The target is an archaeal metallopeptidase family protein.

Target sequence: MDKEEMLLIINDTILNFKKDIDKPFVMFLHKERFSHYLDMMELKKHLEKTPCFVAEMKGGNIFYYCEEIINNLTKNFSSTEKELFIQGITLHELFHIKNKMHVFTGEEAIFSEKLVEKELKAFYPRQYAILDLVTLAK

Starting binder sequence: NETYKKFKDDDKEAKFFAEFVKDILLENPELIKGAKRALKMIKKYVNDPKEKKRFEKYEKEILKAIKEVEKQ

Backbone model:
Amino acid sequence: MDKEEMLLIINDTILNFKKDIDKPFVMFLHKERFSHYLDMMELKKHLEKTPCFVAEMKGGNIFYYCEEIINNLTKNFSSTEKELFIQGITLHELFHIKNKMHVFTGEEAIFSEKLVEKELKAFYPRQYAILDLVTLAK
Amino acid sequence: NETYKKFKDDDKEAKFFAEFVKDILLENPELIKGAKRALKMIKKYVNDPKEKKRFEKYEKEILKAIKEVEKQ
Repeated sequence: MDKEEMLLIINDTILNFKKDIDKPFVMFLHKERFSHYLDMMELKKHLEKTPCFVAEMKGGNIFYYCEEIINNLTKNFSSTEKELFIQGITLHELFHIKNKMHVFTGEEAIFSEKLVEKELKAFYPRQYAILDLVTLAK
Repeated sequence: NETYKKFKDDDKEAKFFAEFVKDILLENPELIKGAKRALKMIKKYVNDPKEKKRFEKYEKEILKAIKEVEKQ
């Protein structure tokens, strides 16, 4: 799956989300640049398991993706499973934005992640199941 | 699945969301203080008046759920 196909899936997922997201913008970054931005947000130690993150900027929300990391995590997936994965990682960030919990650390972040997990499992069970497979596969 | 997209009422969504919070805290009571701190942090950083009103609906239902967990 190339970036153009990923972008179509991402934009459709954002557009159809119940809560309007303020001025969403999608960027694909080369892995080196993506790693640099993750380091700035203090998330670098999970690089190979971090296909997407969101930064809240003046004027909107920027969704950063890394094509190489996505392809590495989904290398054994069917086209349908890859689509569900891309929807799932996008929805995970959308729920964090909706919940206003995307900047927390410690116990607050643990609570926030469990809450998003509940929301994904309840409302997007197919996408949740695919995300869970990636976690289990190590 | 289109279920989440079809929530049309903030009050109903807030009650449904609070049931998730209740379930999490029943299974993870050590997170109760973290959940309370999360609510306080969100309240301080939400500046838009429409979002503040929407958050107040969620806060009310979540605090109710937390009190129910603390009684168990």

All structures and outcomes here are computed rather than measured, with each effect taken from a comparison of predicted interfaces.

## K5Y in the N-terminal loop

Applied to the starting binder, K5Y is predicted to be highly detrimental to binding. Lys5 only grazes the target's Asn16 and Lys18, yet with tyrosine there the complex cannot be modelled with confidence. Such light contacts do not explain so large an effect.

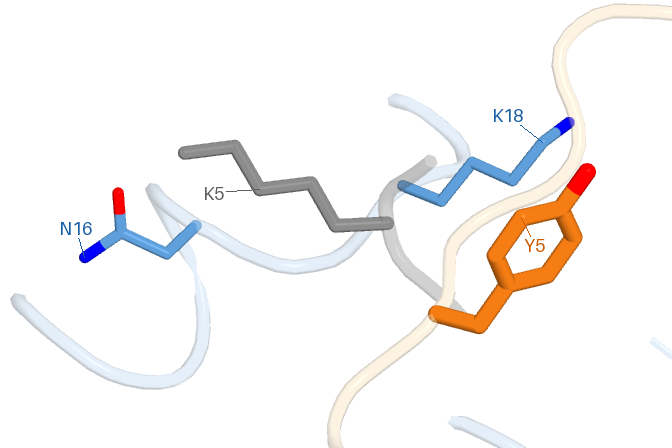
K5Y laid onto the earlier pose near target Asn16 and Lys18, with the old side chain gray, the new one orange and target residues blue. These views use one predicted model apiece and draw its polar contacts as dashes; the text counts only contacts that most of the models share.

## F20A in helix 1

One would expect the F20A variant to bind about as tightly as the current lead, still the starting design. Phe20 lies against the target's Leu115, Lys118, Glu119, Ala122 and Phe123, whereas alanine reaches only Lys118. The binder's Phe16 picks up Ala122, which may compensate, although contacts elsewhere with target Phe104 and Lys100 lapse.

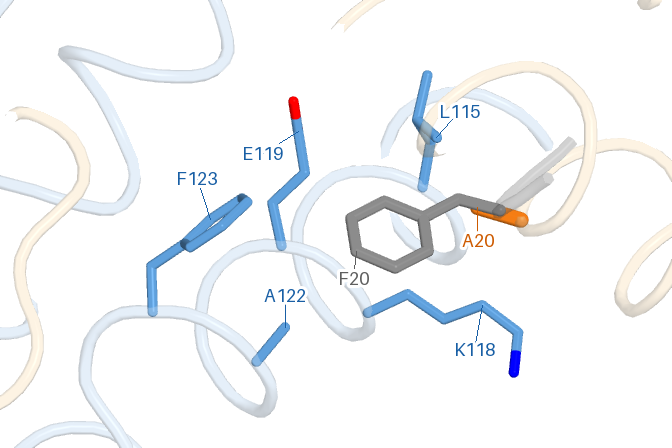
F20A beside target Leu115, Lys118, Glu119, Ala122 and Phe123.

## F20M in helix 1

The F20M variant should bind about as well as the current lead. Methionine keeps the target's Lys118, Glu119 and Phe123 but lets go of Leu115 and Ala122. Taken with alanine, this suggests that the ring is dispensable, however well packed it looks. Phe20 stays.

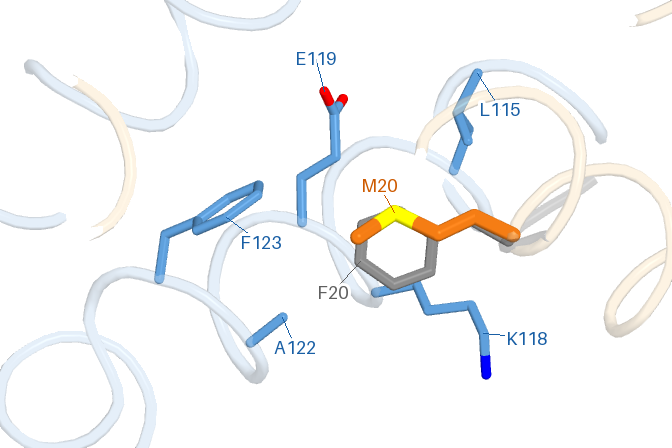
F20M among target Leu115, Lys118, Glu119, Ala122 and Phe123.

## G34R in helix 2

With G34R, binding is expected to decrease relative to the current lead. Gly34 sits at the edge of contact with the target's Glu107 and Glu108. Arginine packs against Glu107 and forms a salt bridge with it, but the binder's Arg37 loses its own bridge to that residue. The mutation seems to add bulk in a tight spot while merely replacing an existing ion pair. A new hydrogen bond from binder Tyr45 to target Glu56 does not make up the difference.

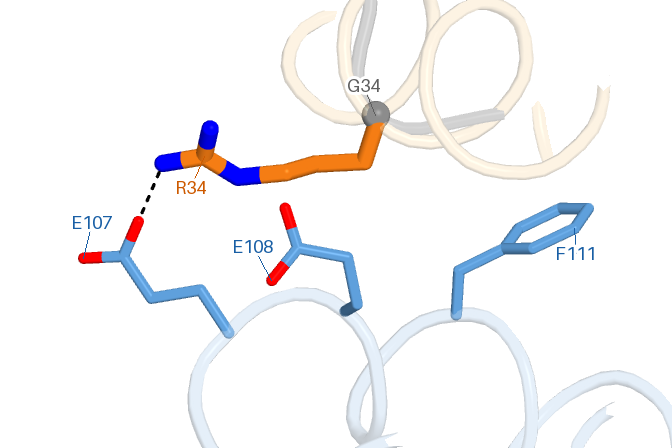
G34R near target Glu107, Glu108 and Phe111.

## E30V in helix 2

E30V is predicted to be detrimental to binding. Glu30 brushes the target's Glu107, while valine makes no lasting contact and the binder adopts a different pose. The contacts offer little explanation, though a β-branched, nonpolar residue may be a poor fit near the start of this helix.

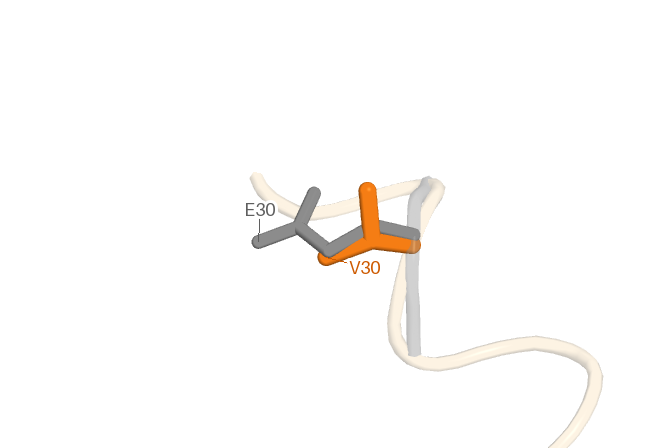
E30V with the old binder laid onto the new pose, where no target residue is close enough to be drawn.

## A38W in helix 2

One would expect the A38W variant to bind more weakly than the current lead. Ala38 fits against the target's Phe104 and Glu108. Tryptophan instead reaches Met101, Phe111 and Leu115 and hydrogen-bonds to the Asn99 backbone, while the binder's Ile42 comes away from Met101 and Phe104. The indole probably makes its contacts at the expense of the helix's close fit.

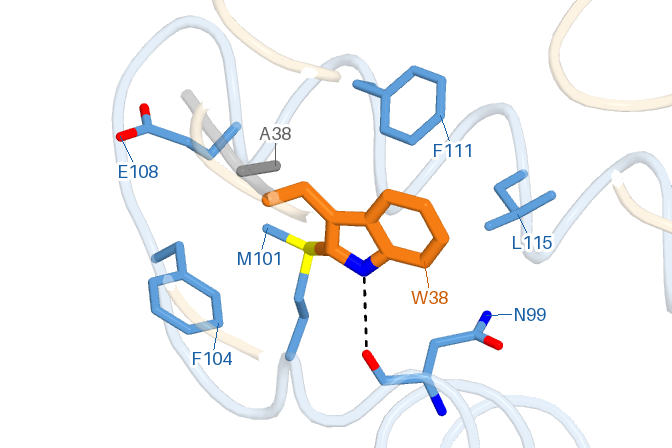
A38W among target Asn99, Met101, Phe104, Glu108, Phe111 and Leu115.

## L31A in helix 2

The L31A variant should bind far less tightly than the current lead. Leu31 rests on the target's Ile110 and against Glu107 and Lys114, whose aliphatic stems can make a good surface for a leucine. Alanine holds none of these contacts, so this packing appears to be an anchor of the interface.

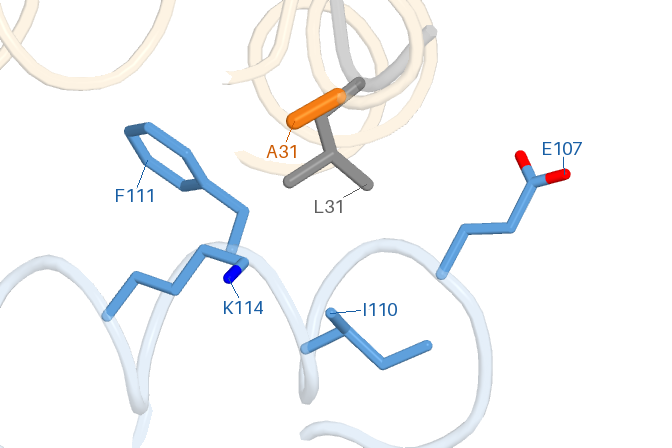
L31A facing target Glu107, Ile110, Phe111 and Lys114.

## I42F in helix 2

With I42F, binding is expected to fall sharply. Ile42 nestles against Lys100, Met101 and Phe104 in a target loop. Phenylalanine keeps Lys100 and reaches Asn99 but gives up Met101 and Phe104, and the salt bridge from binder Glu51 to Lys100 also goes. Both side chains are hydrophobic, so shape is the likely issue, with the branched one fitting where the flat ring does not.

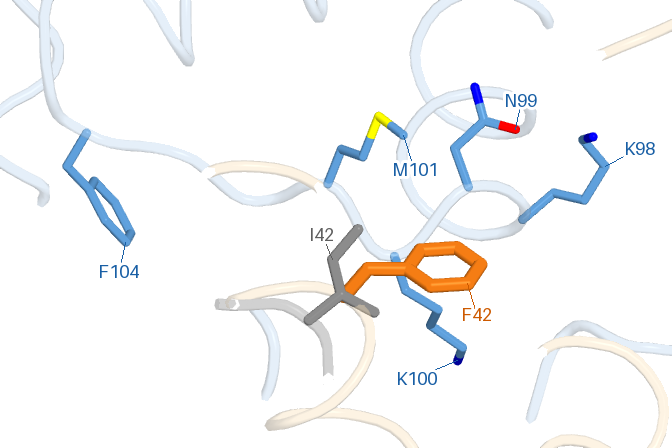
I42F at target Lys98, Asn99, Lys100, Met101 and Phe104.

## K5D in the N-terminal loop

K5D is predicted to be roughly neutral for binding. Aspartate loses the glancing contact with the target's Asn16 and remains only loosely near Lys18. The sign of the charge seems to matter little here, and the mutation is not kept.

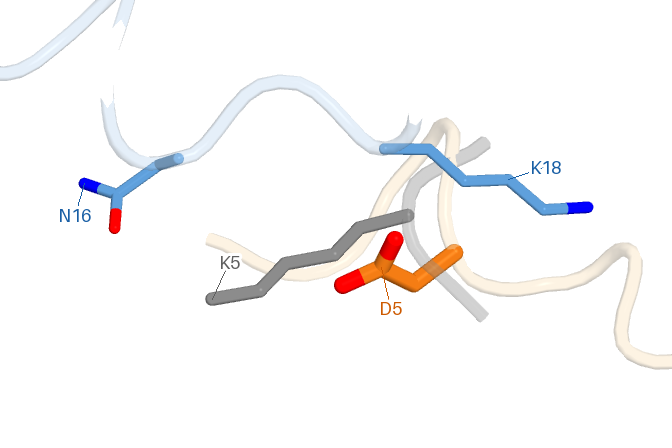
K5D near target Asn16 and Lys18.

## E51K in helix 3

One would expect the E51K variant to bind more weakly than the current lead. The salt bridge from Glu51 to the target's Lys100 gives way to one from lysine to the target's Asp22. At the binder's N-terminus, Asn1 gains target Tyr124 while Tyr4 loses its packing against Lys98. The ion pairs are apparently not interchangeable, perhaps because the original helps secure the loop that Ile42 rests on.

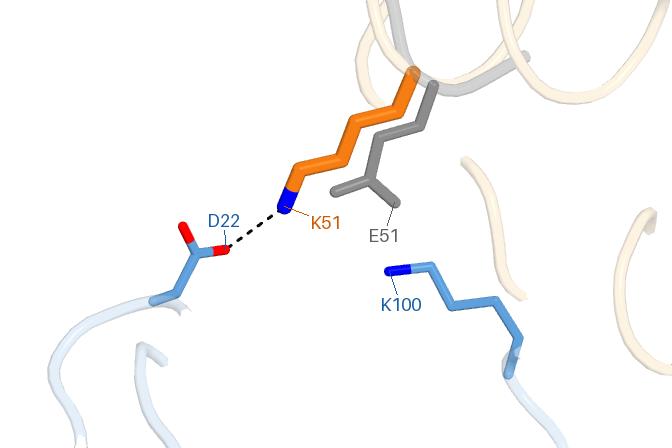
E51K with target Asp22 and Lys100.

## E13S in helix 1

The E13S variant should bind about as well as the current lead. Serine gives up the salt bridge from Glu13 to the target's Lys18 and finds no stable partner, while binder Tyr45 gains a hydrogen bond to target Glu56. The lost bridge probably contributes little, as is common for surface ion pairs.

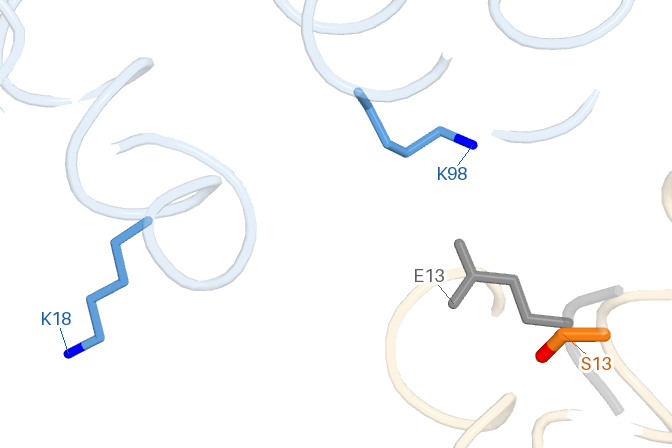
E13S near target Lys18 and Lys98.

## F7W in the N-terminal loop

With F7W, binding is expected to stay about level. The backbone hydrogen bond from Phe7 to the target's Lys18 survives, and the larger indole also touches the target's Phe123. That extra contact brings no clear predicted gain, so Phe7 stays.

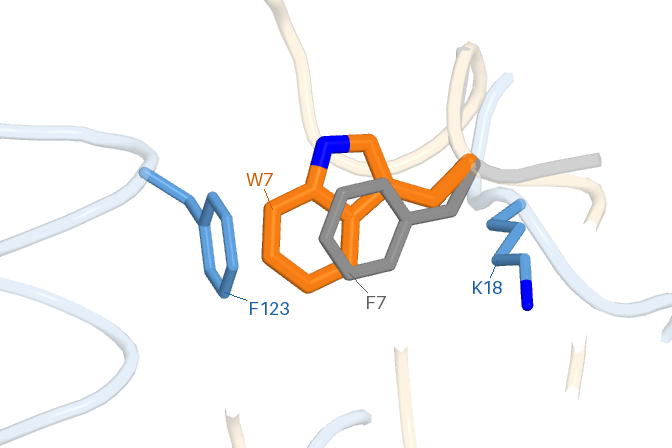
F7W beside target Lys18 and Phe123.

## K5V in the N-terminal loop

K5V is predicted to be detrimental to binding. The binder takes a different pose, in which residue 5 leaves the target's Asn16 and Lys18, packs against the target's Met41 and forms backbone hydrogen bonds with its Val54 and Glu56. Since aspartate is tolerated while tyrosine and valine are not, a charged side chain here may help keep the loop in its original arrangement.

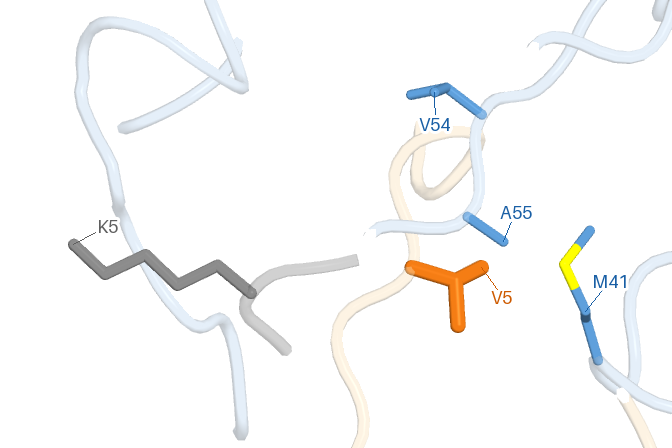
K5V near target Met41, Val54 and Ala55, with the old binder laid onto the new pose.

## Y45R in helix 2

One would expect the Y45R variant to bind more tightly than the current lead. Tyr45 has no persistent contact in the starting design. Arginine forms a salt bridge with the target's Glu56 and a hydrogen bond to the backbone of Lys100, and binder Val46 and Asn1 settle against target Lys100 and Tyr124, respectively. The long, cationic side chain plausibly helps by engaging an acid that had no binder partner. This variant becomes the current lead.

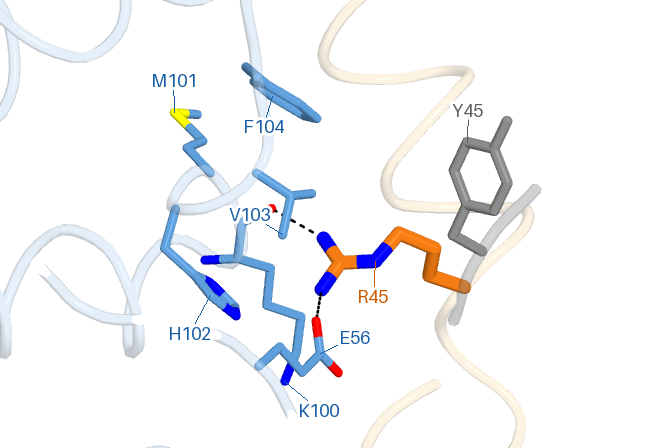
Y45R beside target Glu56 and the loop from Lys100 to Phe104.

## G34L in helix 2

Added to Y45R, G34L should make the binder hold less tightly than the current lead. Leucine packs against the target's Glu107, which glycine only skims, and binder Arg45 gains target Val103. However, binder Leu25 loses target Phe111, and Leu31 loses Ile110. With arginine and leucine both unfavorable, bulk at position 34 is the likely problem, whatever the charge.

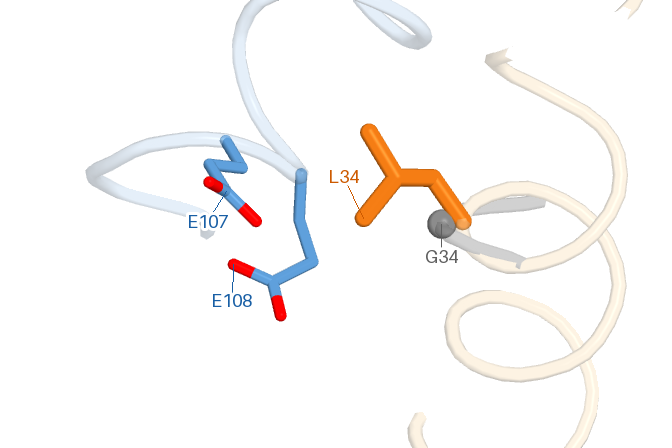
G34L facing target Glu107 and Glu108.

## I24V in helix 1

With I24V, binding is expected to increase relative to the current lead. Valine retains all of isoleucine's partners on the target: Phe111, Lys114, Leu115 and Lys118. Nearby, binder Val21 now reaches Leu115, and Glu27 replaces Asp23 as the binder's salt-bridge partner for Lys118. Removing a methyl group may let the helices settle together more comfortably. The current lead is now Y45R+I24V.

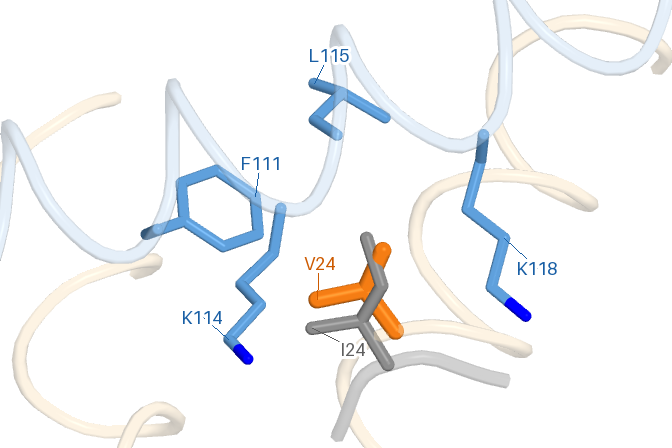
I24V against target Phe111, Lys114, Leu115 and Lys118.

## M41R in helix 2

M41R is predicted to be essentially neutral for binding. The binder's Met41 lies against target Phe104 and Glu108. Arginine keeps Phe104 and forms a salt bridge with Glu108, which binder Ala38 now also touches. The bridge may add little because the binder's Arg37 already pairs with that acid. Met41 stays.

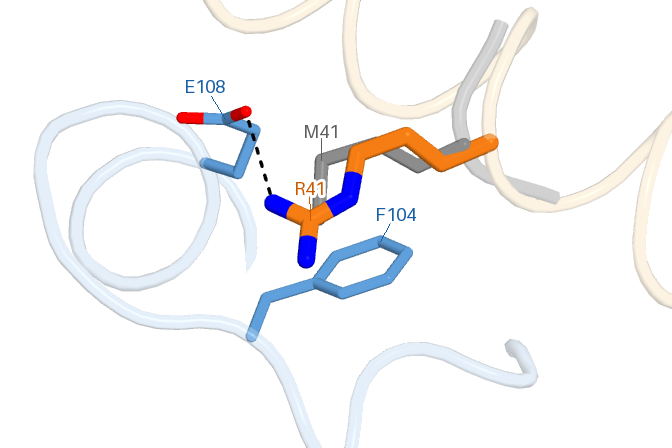
M41R beside target Phe104 and Glu108.

## E13Y in helix 1

One would expect the E13Y variant to bind about as tightly as the current lead, in which Glu13 no longer has a stable partner. Tyrosine hydrogen-bonds to the target's Glu119 and packs against Phe123, and binder Ala38 gains target Glu108. Meanwhile, binder Tyr4 loses its hydrogen bond to target Lys98, and Val24 loses Leu115. As with serine, the position seems permissive, and the mutation is not kept.

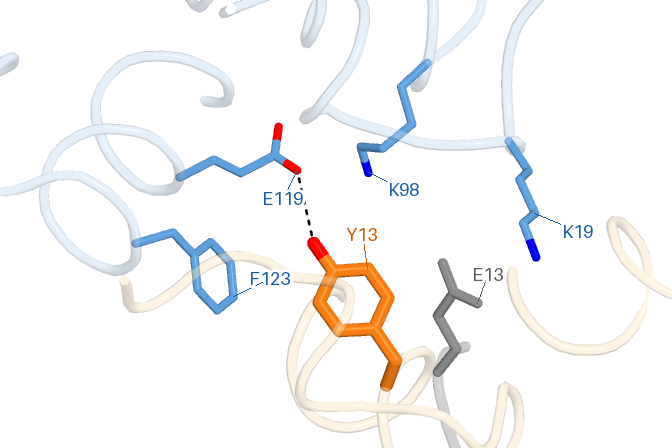
E13Y near target Lys19, Lys98, Glu119 and Phe123.

## E27W in helix 1

The E27W variant should bind less tightly than the current lead. Tryptophan removes the salt bridge from Glu27 to the target's Lys118 and makes no durable contact of its own. Binder Asp23 resumes pairing with Lys118, but Tyr4 loses its hydrogen bond to target Lys98. An acid seems better suited beside this lysine than a large ring with nothing to rest on.

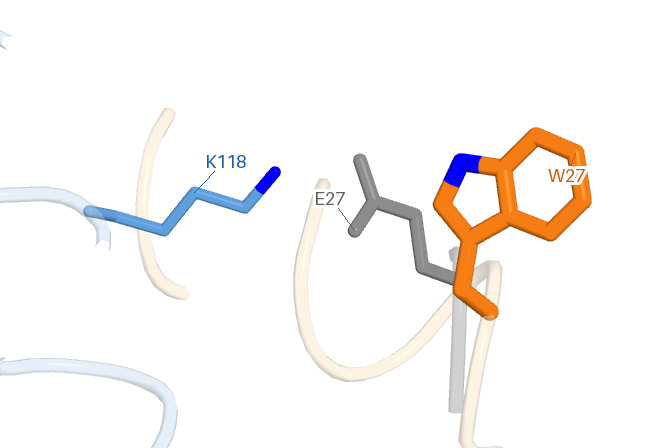
E27W near target Lys118.

## The resulting design

The best design overall is Y45R+I24V. Its interface is modelled with confidence, and it is predicted to bind far better than the starting design.

Final binder sequence: NETYKKFKDDDKEAKFFAEFVKDVLLENPELIKGAKRALKMIKKRVNDPKEKKRFEKYEKEILKAIKEVEKQ

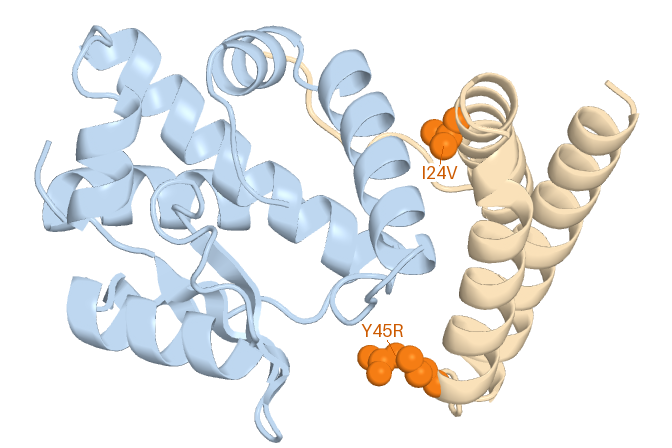
The final complex, with the target pale blue, the binder pale orange and the Y45R+I24V side chains as orange spheres.

## What this target wants

The predictions favor compact aliphatic side chains fitted closely to the target's helix around Phe111 and the loop before it. The binder's Leu31 on Ile110 and Ile42 on Lys100, Met101 and Phe104 appear to carry much of the interface. Valine is preferred to isoleucine at binder position 24, and positions 34 and 38 do best with their original glycine and alanine. Binder Tyr4, Phe17, Val21 and Leu25 also pack against the target, though their importance is untested.

The favored charges are an arginine at binder position 45 for the target's Glu56, and glutamates at 27, facing Lys118, and at 51, which pairs with Lys100 in the starting design. Adding arginines for Glu107 or Glu108, both already served by binder Arg37, brings no predicted gain. Binder positions 7, 13, 20 and 41 tolerate the substitutions tried.

The changes to avoid, on these predictions, are shortening Leu31, putting a ring at 42 or 27, adding bulk at 34 or 38, reversing the charge at 51, and placing hydrophobic residues at 5 or 30, where even lightly contacting positions can unsettle the modelled pose.